# A minibinder on a mycobacterial metallo-beta-lactamase domain

The surface covered by this binder combines a short, largely hydrophobic helix with several neighbouring loops that carry aromatic and acidic side chains. It belongs to a metallo-beta-lactamase domain-containing protein from Mycobacteriaceae.

Target sequence: MGSWYSREVVSEHLNLYREIHADSFVAANIWHVRGPDRDMVVDTGLGVSSLRREIPTLFQRDPVAYVSHWHLDHSGGAHEFDDVRVFETGVPQLLRPPPASLRRHGLQKDLGLPEVGADALLLSQLPAPTYNPDEYRVIPVPNVKGISDTGVLDLGGKTQFRVVHLPGHTHDSSALFNERTGELFSGDVIYDDEGEGLLDTTSDSSVAQYVASFQKLKQMDVQTTYPGHGRTLDRQTLRSMITQYLQKHA

Starting minibinder, 87 residues: GAAEVLGMFSFGKFRRFIQIVKADLDEHFRENPSLSPEERRELYVQFTAAIFRVMGTREADDAREKLRALGLDPSEDIIEAALRRVR

The predicted pose of the binder on its target:
């Protein structure tokens, strides 16, 4: 049995998987939603260890893989799925993924930081003795389909998720919202990072977009948020985080 | 590039990563006492400018606010030199 992923049963129809050997810098949540007619997988991890090999149940019920945004810790395993969706502005990055590194000095170099200190690997174990982390790359997803903010992911029965474009973190950031249950899969649009706030100004980030996106989220009747990192957020916590951001920046 | 790497970070993760690199930079100076004052200054300016690029900082008041949020207090000389690199 594979040992790269942990599994948490959240409800009868929702499981959470995490890559337990990935450093917190690159460890994203992988959500598995069991629908009446087909399943949905929201985000796909790094792609270091095969999802199909270690979690075959993800692939048994005609799954759609929804990638919340193009970043490597969310898109890395998407190549394993037959049906992959991302908000339409993220398609270029899934077709031609940028270079990526699992090493600390690779990150420092890409950020322009001095390459001092140990060049630590961002994995605490390798998935196999022969795995070479220095050859890591995000594998292209040639079958990816862009979906618009009018898009709906329909899992059958009364289980539907509306695509909501919520740029700010990245240009392609989006969430999936079930209006009947109030469940939101938010990716990295919003998550609890121990109250530290959001990284909101880069060439691919915008405070103005965050403000507009959070104003949109504020108007939605969200009951539960399943984010791209960290713990599930209840309604009160989500609304408090939105209010704090808007009070600071709007 | 920097945009791709930044996508992996929240502010909290970025702050913790920056604090790790800062501590390593300070240790680098202790392990290499032969580095000149100019070489040390250049590394601090490089470090600070990288932060400003990531955070989109172009003005001194914004720079000071963001550096304080990261737990950093470089000299005004370092701040001005770093801003010149990103402007």

The binder's amino-terminal loop lay against target F25, W70 and L111, while its helices 1 and 2 met the target stretch from R104 to G117. All structures and binding outcomes here were predicted by computer, and none was measured. Each variant was made from the best design so far and compared with it. Residues belong to the binder unless assigned to the target.

## The two helices and the loop before them

The first variant, V21D with A50F and M55F, came out far behind in the prediction. It could not be placed reliably on the target. V21 had rested on target Q108 and A50 on target G112 and L113, while M55 had grazed target L199 and T201. New charge or bulk may have disturbed this fit.

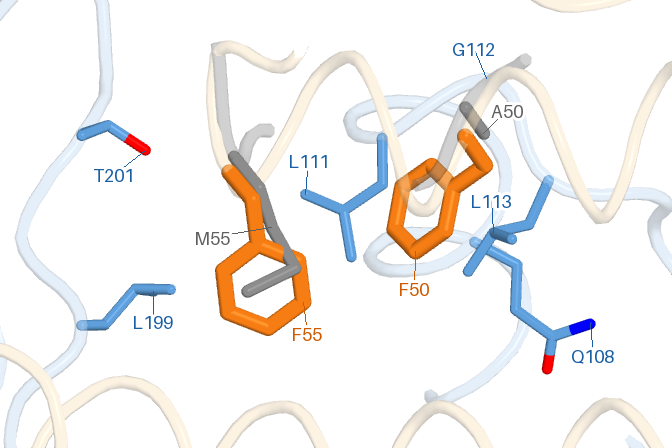
A50F and M55F overlaid on the earlier pose near target G112, L113, L199 and T201, with old side chains gray, new ones orange and target residues blue. Only one of the repeated predictions is pictured each time, with dashes for its possible hydrogen bonds; the description keeps to bonds found in a majority of the models.

A3S, M8R and D24E together left the score essentially unchanged. Position 3 still had no lasting contact, and R8 reached target F25. The longer E24 kept the salt bridge to target R104 but left target V116. The starting design was retained.

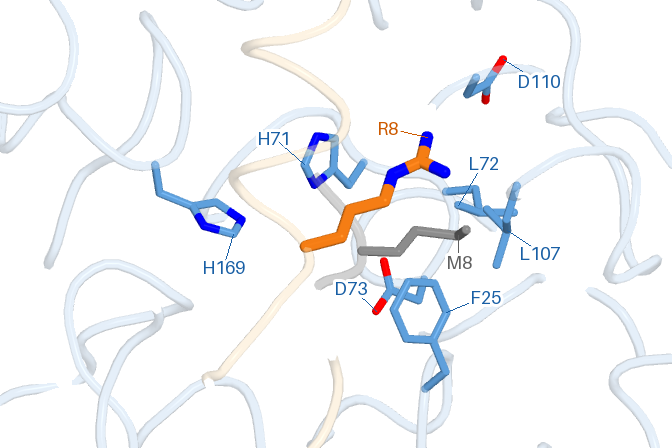
M8R with target F25, L72, L107 and D110.

With F9L and A50I, the modelled interface deteriorated sharply. Position 9 left target F25 for target Y210 and a backbone hydrogen bond with target L199. I50 added target L111 to the alanine's contacts, but F47 lost target P114, so the branched side chain may have displaced helix 2.

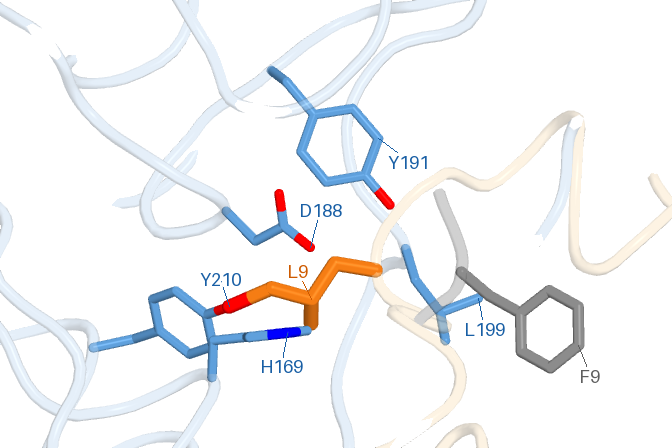
F9L near target Y191, L199 and Y210, with the old binder overlaid on the new pose.

The V5F and V21F variant was inferior by the score. F5 kept target L111 but lost target D110, and F21 spread beyond target Q108 onto L113, P114 and V116. Meanwhile I18, D24 and F47 each lost hold of one of those added residues, as though the ring had crowded out its neighbours.

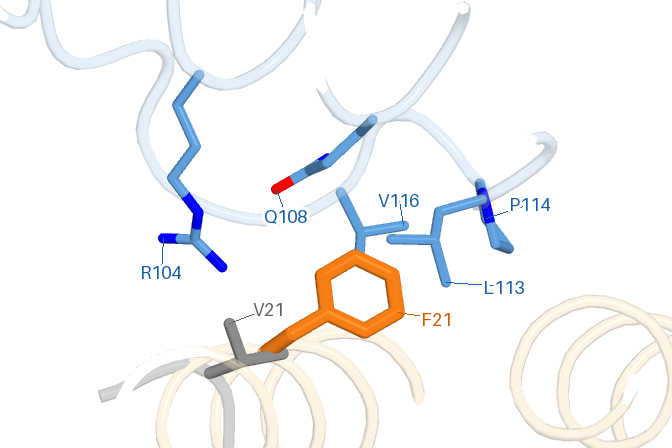
V21F beside target Q108, L113, P114 and V116.

Leucines introduced by F14L, Q46L and A50L put the design well behind in the prediction. No dependable binding mode emerged. F14 had covered target L199, and Q46 had hydrogen-bonded to the backbone of target G112, which a leucine side chain cannot do. Position 50 had also grown again.

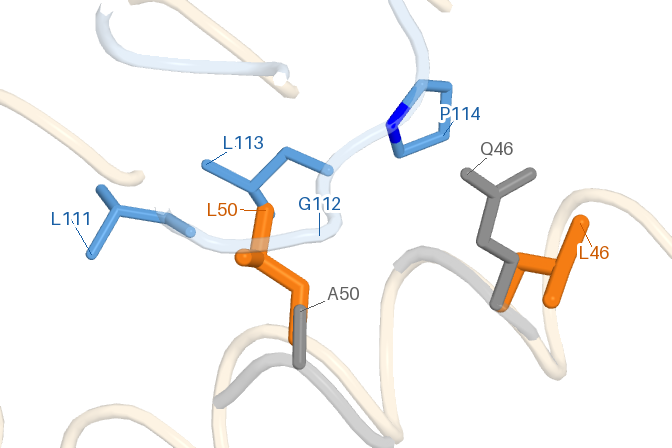
A50L and Q46L overlaid on the earlier pose near target G112, L113 and P114.

E4D, I20H and D24T made no appreciable difference to the score. Position 4 traded contact with target W70 for a backbone hydrogen bond to target H71, and H20 remained marginal. T24 replaced the salt bridge to target R104 with a hydrogen bond, suggesting that this charge was dispensable. None was kept.

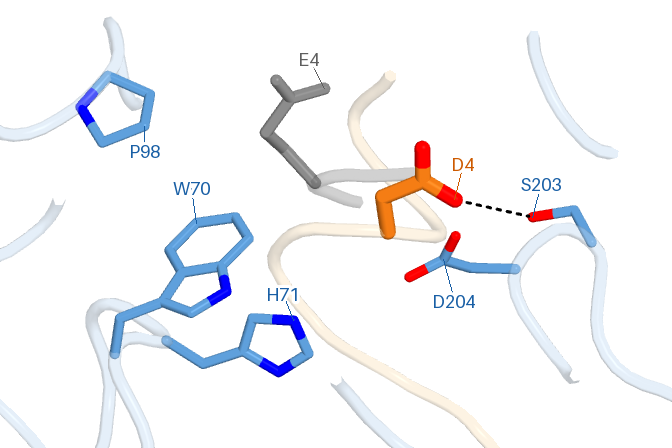
E4D near target W70 and H71.

## Helix 1 and its neighbours

The variant combining A3V, F17Q and L43Y came out ahead in the prediction. F17 had sat among target F25, R104, L107, Q108, L111 and L113. Q17 kept F25 and L107 of that group and hydrogen-bonded to target D23 and R104, while D24 lost its salt bridge. An amide can both donate and accept hydrogen bonds, which plausibly suits this partly charged site.

Y43 added target V116 to its contact with target P114, and V3 only brushed target D110. No mutation can be credited alone, and all three were carried forward as the best design so far.

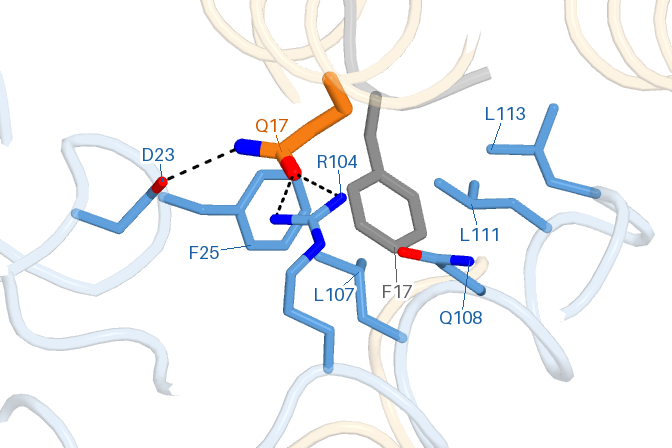
F17Q among target D23, F25, R104 and L107.

S10N with I20L proved far inferior by the score. S10 had hydrogen-bonded to target D193 and, through its backbone, to target Y191, whereas N10 bonded to the backbone of target G197. L20 hardly reached target R104, and Q17 lost its bond to that arginine. New salt bridges, from R16 to target D23 and D24 to target R104, apparently did not compensate.

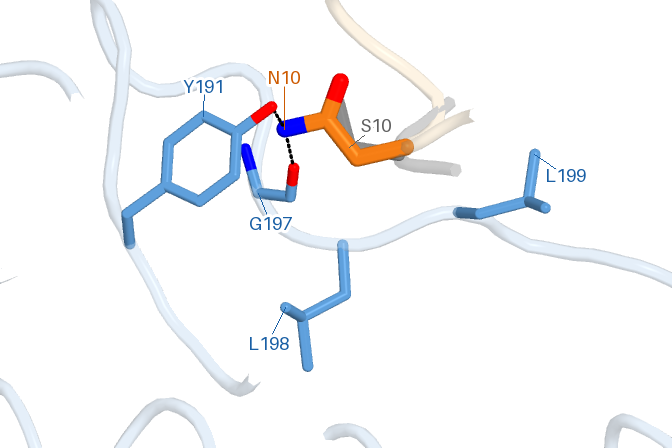
S10N near target Y191, G197 and L198, with the old binder overlaid on the new pose.

The modelled interface deteriorated markedly with D24E, L25F and Y43M. Positions 24 and 25 kept their partners, but M43 lost target P114 and only skimmed target V116. Q46 also left target P114 and A50 left target G112, suggesting that helix 2 had loosened.

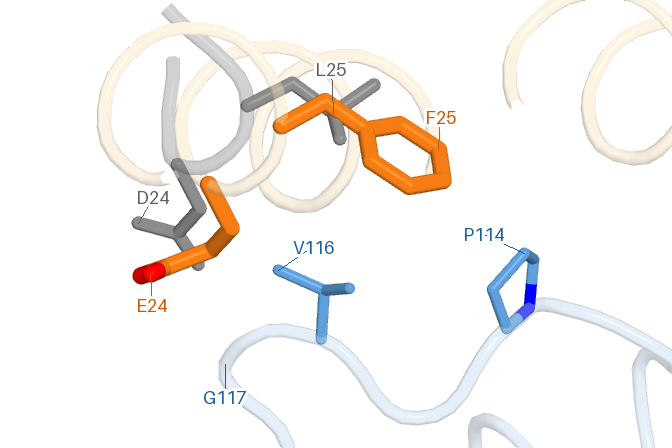
D24E and L25F beside target P114, V116 and G117.

E4D, R15S and L25M finished level with the best design so far and were not adopted. D4 lost target W70 and H71, S15 gave up salt bridges to target E194 and E196, and M25 retained only target V116. These contacts seemed to contribute little.

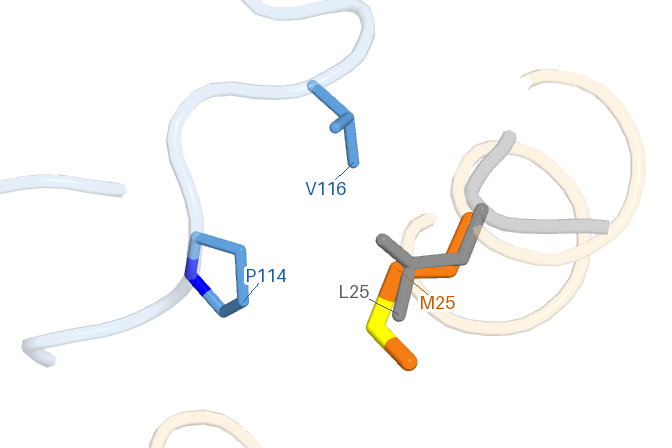
L25M beside target P114 and V116.

## The amino-terminal loop and its junction with helix 1

A2V, E4M and L25F fell a long way behind in the prediction. V2 moved to target S101, and M4 left target W70 and H71 for L107. F25 on the binder kept the leucine's partners, although D24 lost target V116. Both variants with L25F had fared poorly, but the contacts did not clearly show why.

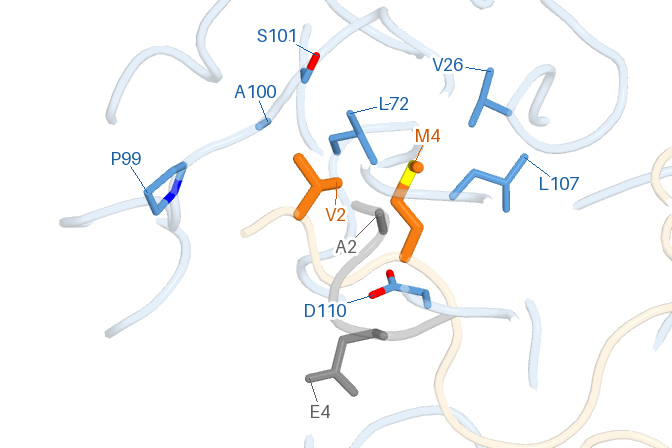
E4M and A2V near target S101, L107 and D110.

F9L and A50I, now on the updated design, were again much inferior by the score. This time the model found no convincing placement. F9 had touched target F25, L111 and T201 and shared a backbone hydrogen bond with target L199. A50 had still lain against target G112 and L113, perhaps with little room to grow.

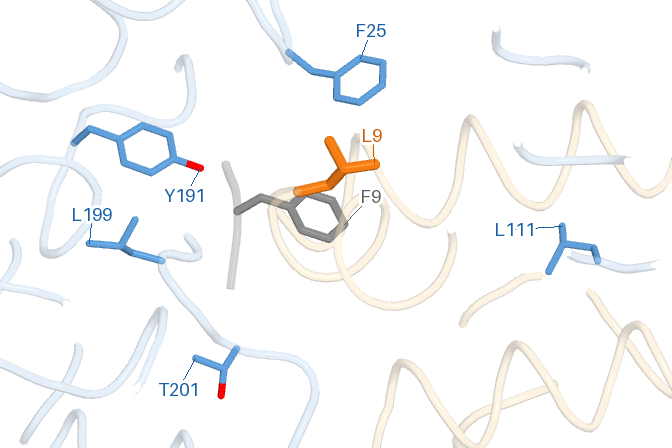
F9L with target F25, L111, L199 and T201.

With V5Y and Y43Q, the modelled interface improved. Y5 gave up target L111, kept target L107 and D110, added target F25 and G106, and made a backbone hydrogen bond to target D110. M8 gained target F214, although S10 lost its backbone bond to target Y191.

Q43 only grazed target P114, so the tyrosine's broader packing is the likelier source of the gain. Ring size alone may not explain it, since V5F had been part of an inferior variant. Both mutations were carried forward.

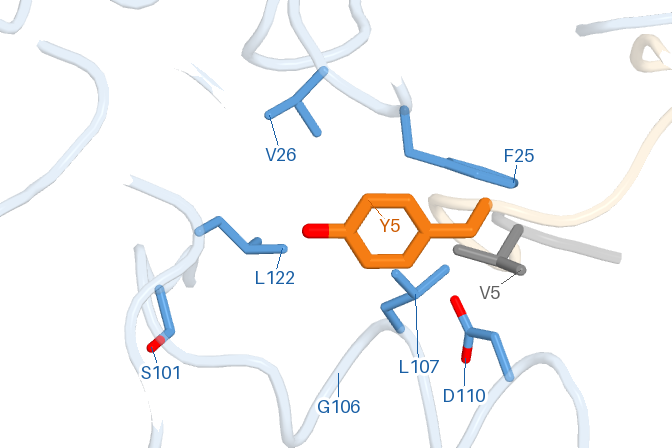
V5Y among target F25, G106, L107 and D110.

K13Q paired with Q17F came out far behind in the prediction. Q13 bonded to the backbone of target S24 but lost the lysine's hydrogen bond to target H229 and its contacts with target Y191 and D193. F17 recovered its original packing at the expense of the bonds to target D23 and R104. Either set of polar losses could have been responsible.

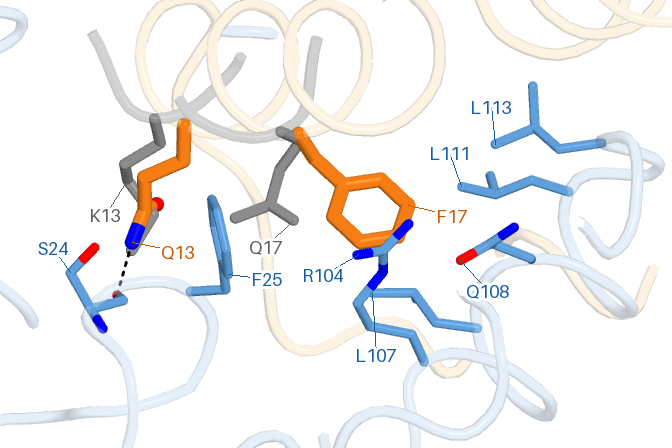
Q17F and K13Q near target S24, F25, R104 and L107.

Under M8G and Q17K, the modelled interface deteriorated severely. The binder had no reliable position. Glycine removed a side chain that had nestled among target L198, Y210, F214 and Y245, and lysine would have brought positive charge close to target R104.

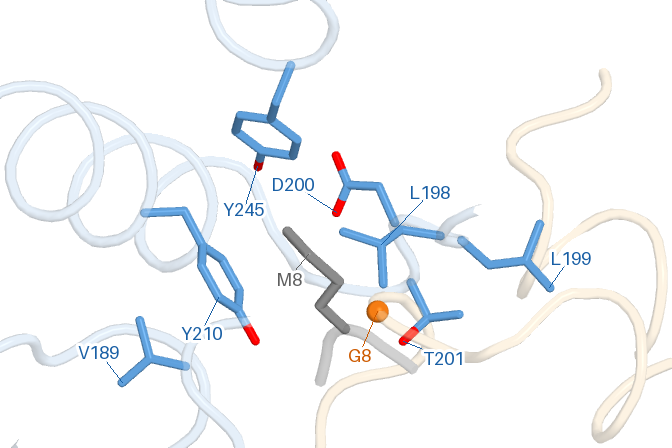
M8G overlaid on the earlier pose near target L198, Y210 and Y245.

M8F with F9L scored about the same as the best design so far and was not kept. F8 preserved the methionine's contacts. L9 lost target L111 but held target F25 and the backbone bond with target L199. This tolerance pointed to A50I as the likelier problem in the earlier pairings, although the background differed.

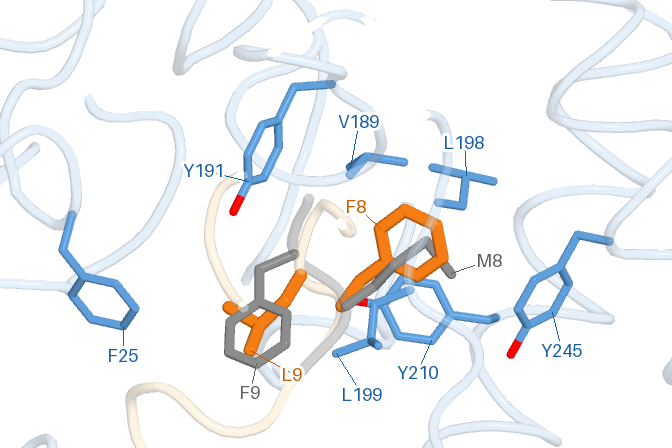
M8F and F9L among target F25, L198, L199, Y210 and Y245.

## What this surface asks of a binder

The best design overall carried A3V, V5Y, F17Q and L43Q. It was superior to the start by the score, with a confidently predicted interface.

Final sequence: GAVEYLGMFSFGKFRRQIQIVKADLDEHFRENPSLSPEERREQYVQFTAAIFRVMGTREADDAREKLRALGLDPSEDIIEAALRRVR

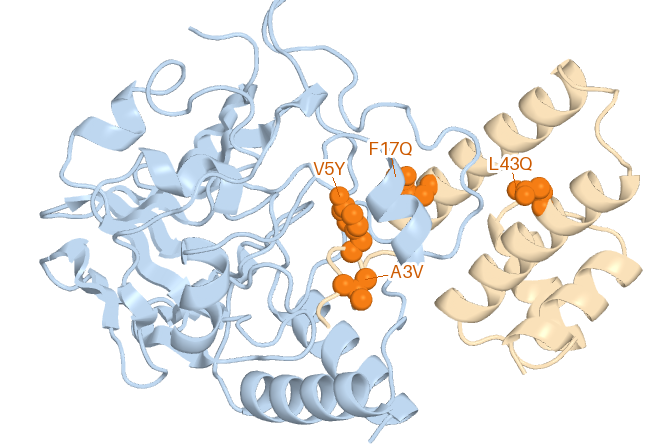
The final complex, with the target pale blue, the binder pale orange and side chains that differ from the start as orange spheres.

The predictions favored a loop with tyrosine at position 5 against target F25 and L107, methionine or phenylalanine at 8 near target Y210, and phenylalanine or leucine at 9. Backbone hydrogen bonds from positions 9 and 11 to target L199 and G197 held this segment, with F14 also covering target L199. They favored polar side chains nearby: S10 for target D193, K13 for target H229, and Q17 between target D23 and R104. Along target Q108 to V116, they favored modest hydrophobic residues, namely V21, leucine or methionine at 25, and A50.

The salt bridges from positions 15 and 24 appeared optional. The predictions argued against enlarging A50, placing phenylalanine at 21 or 25, putting charge at 17 or 21, and stripping the side chain from position 8. All of these preferences were inferred from mutations made in combination.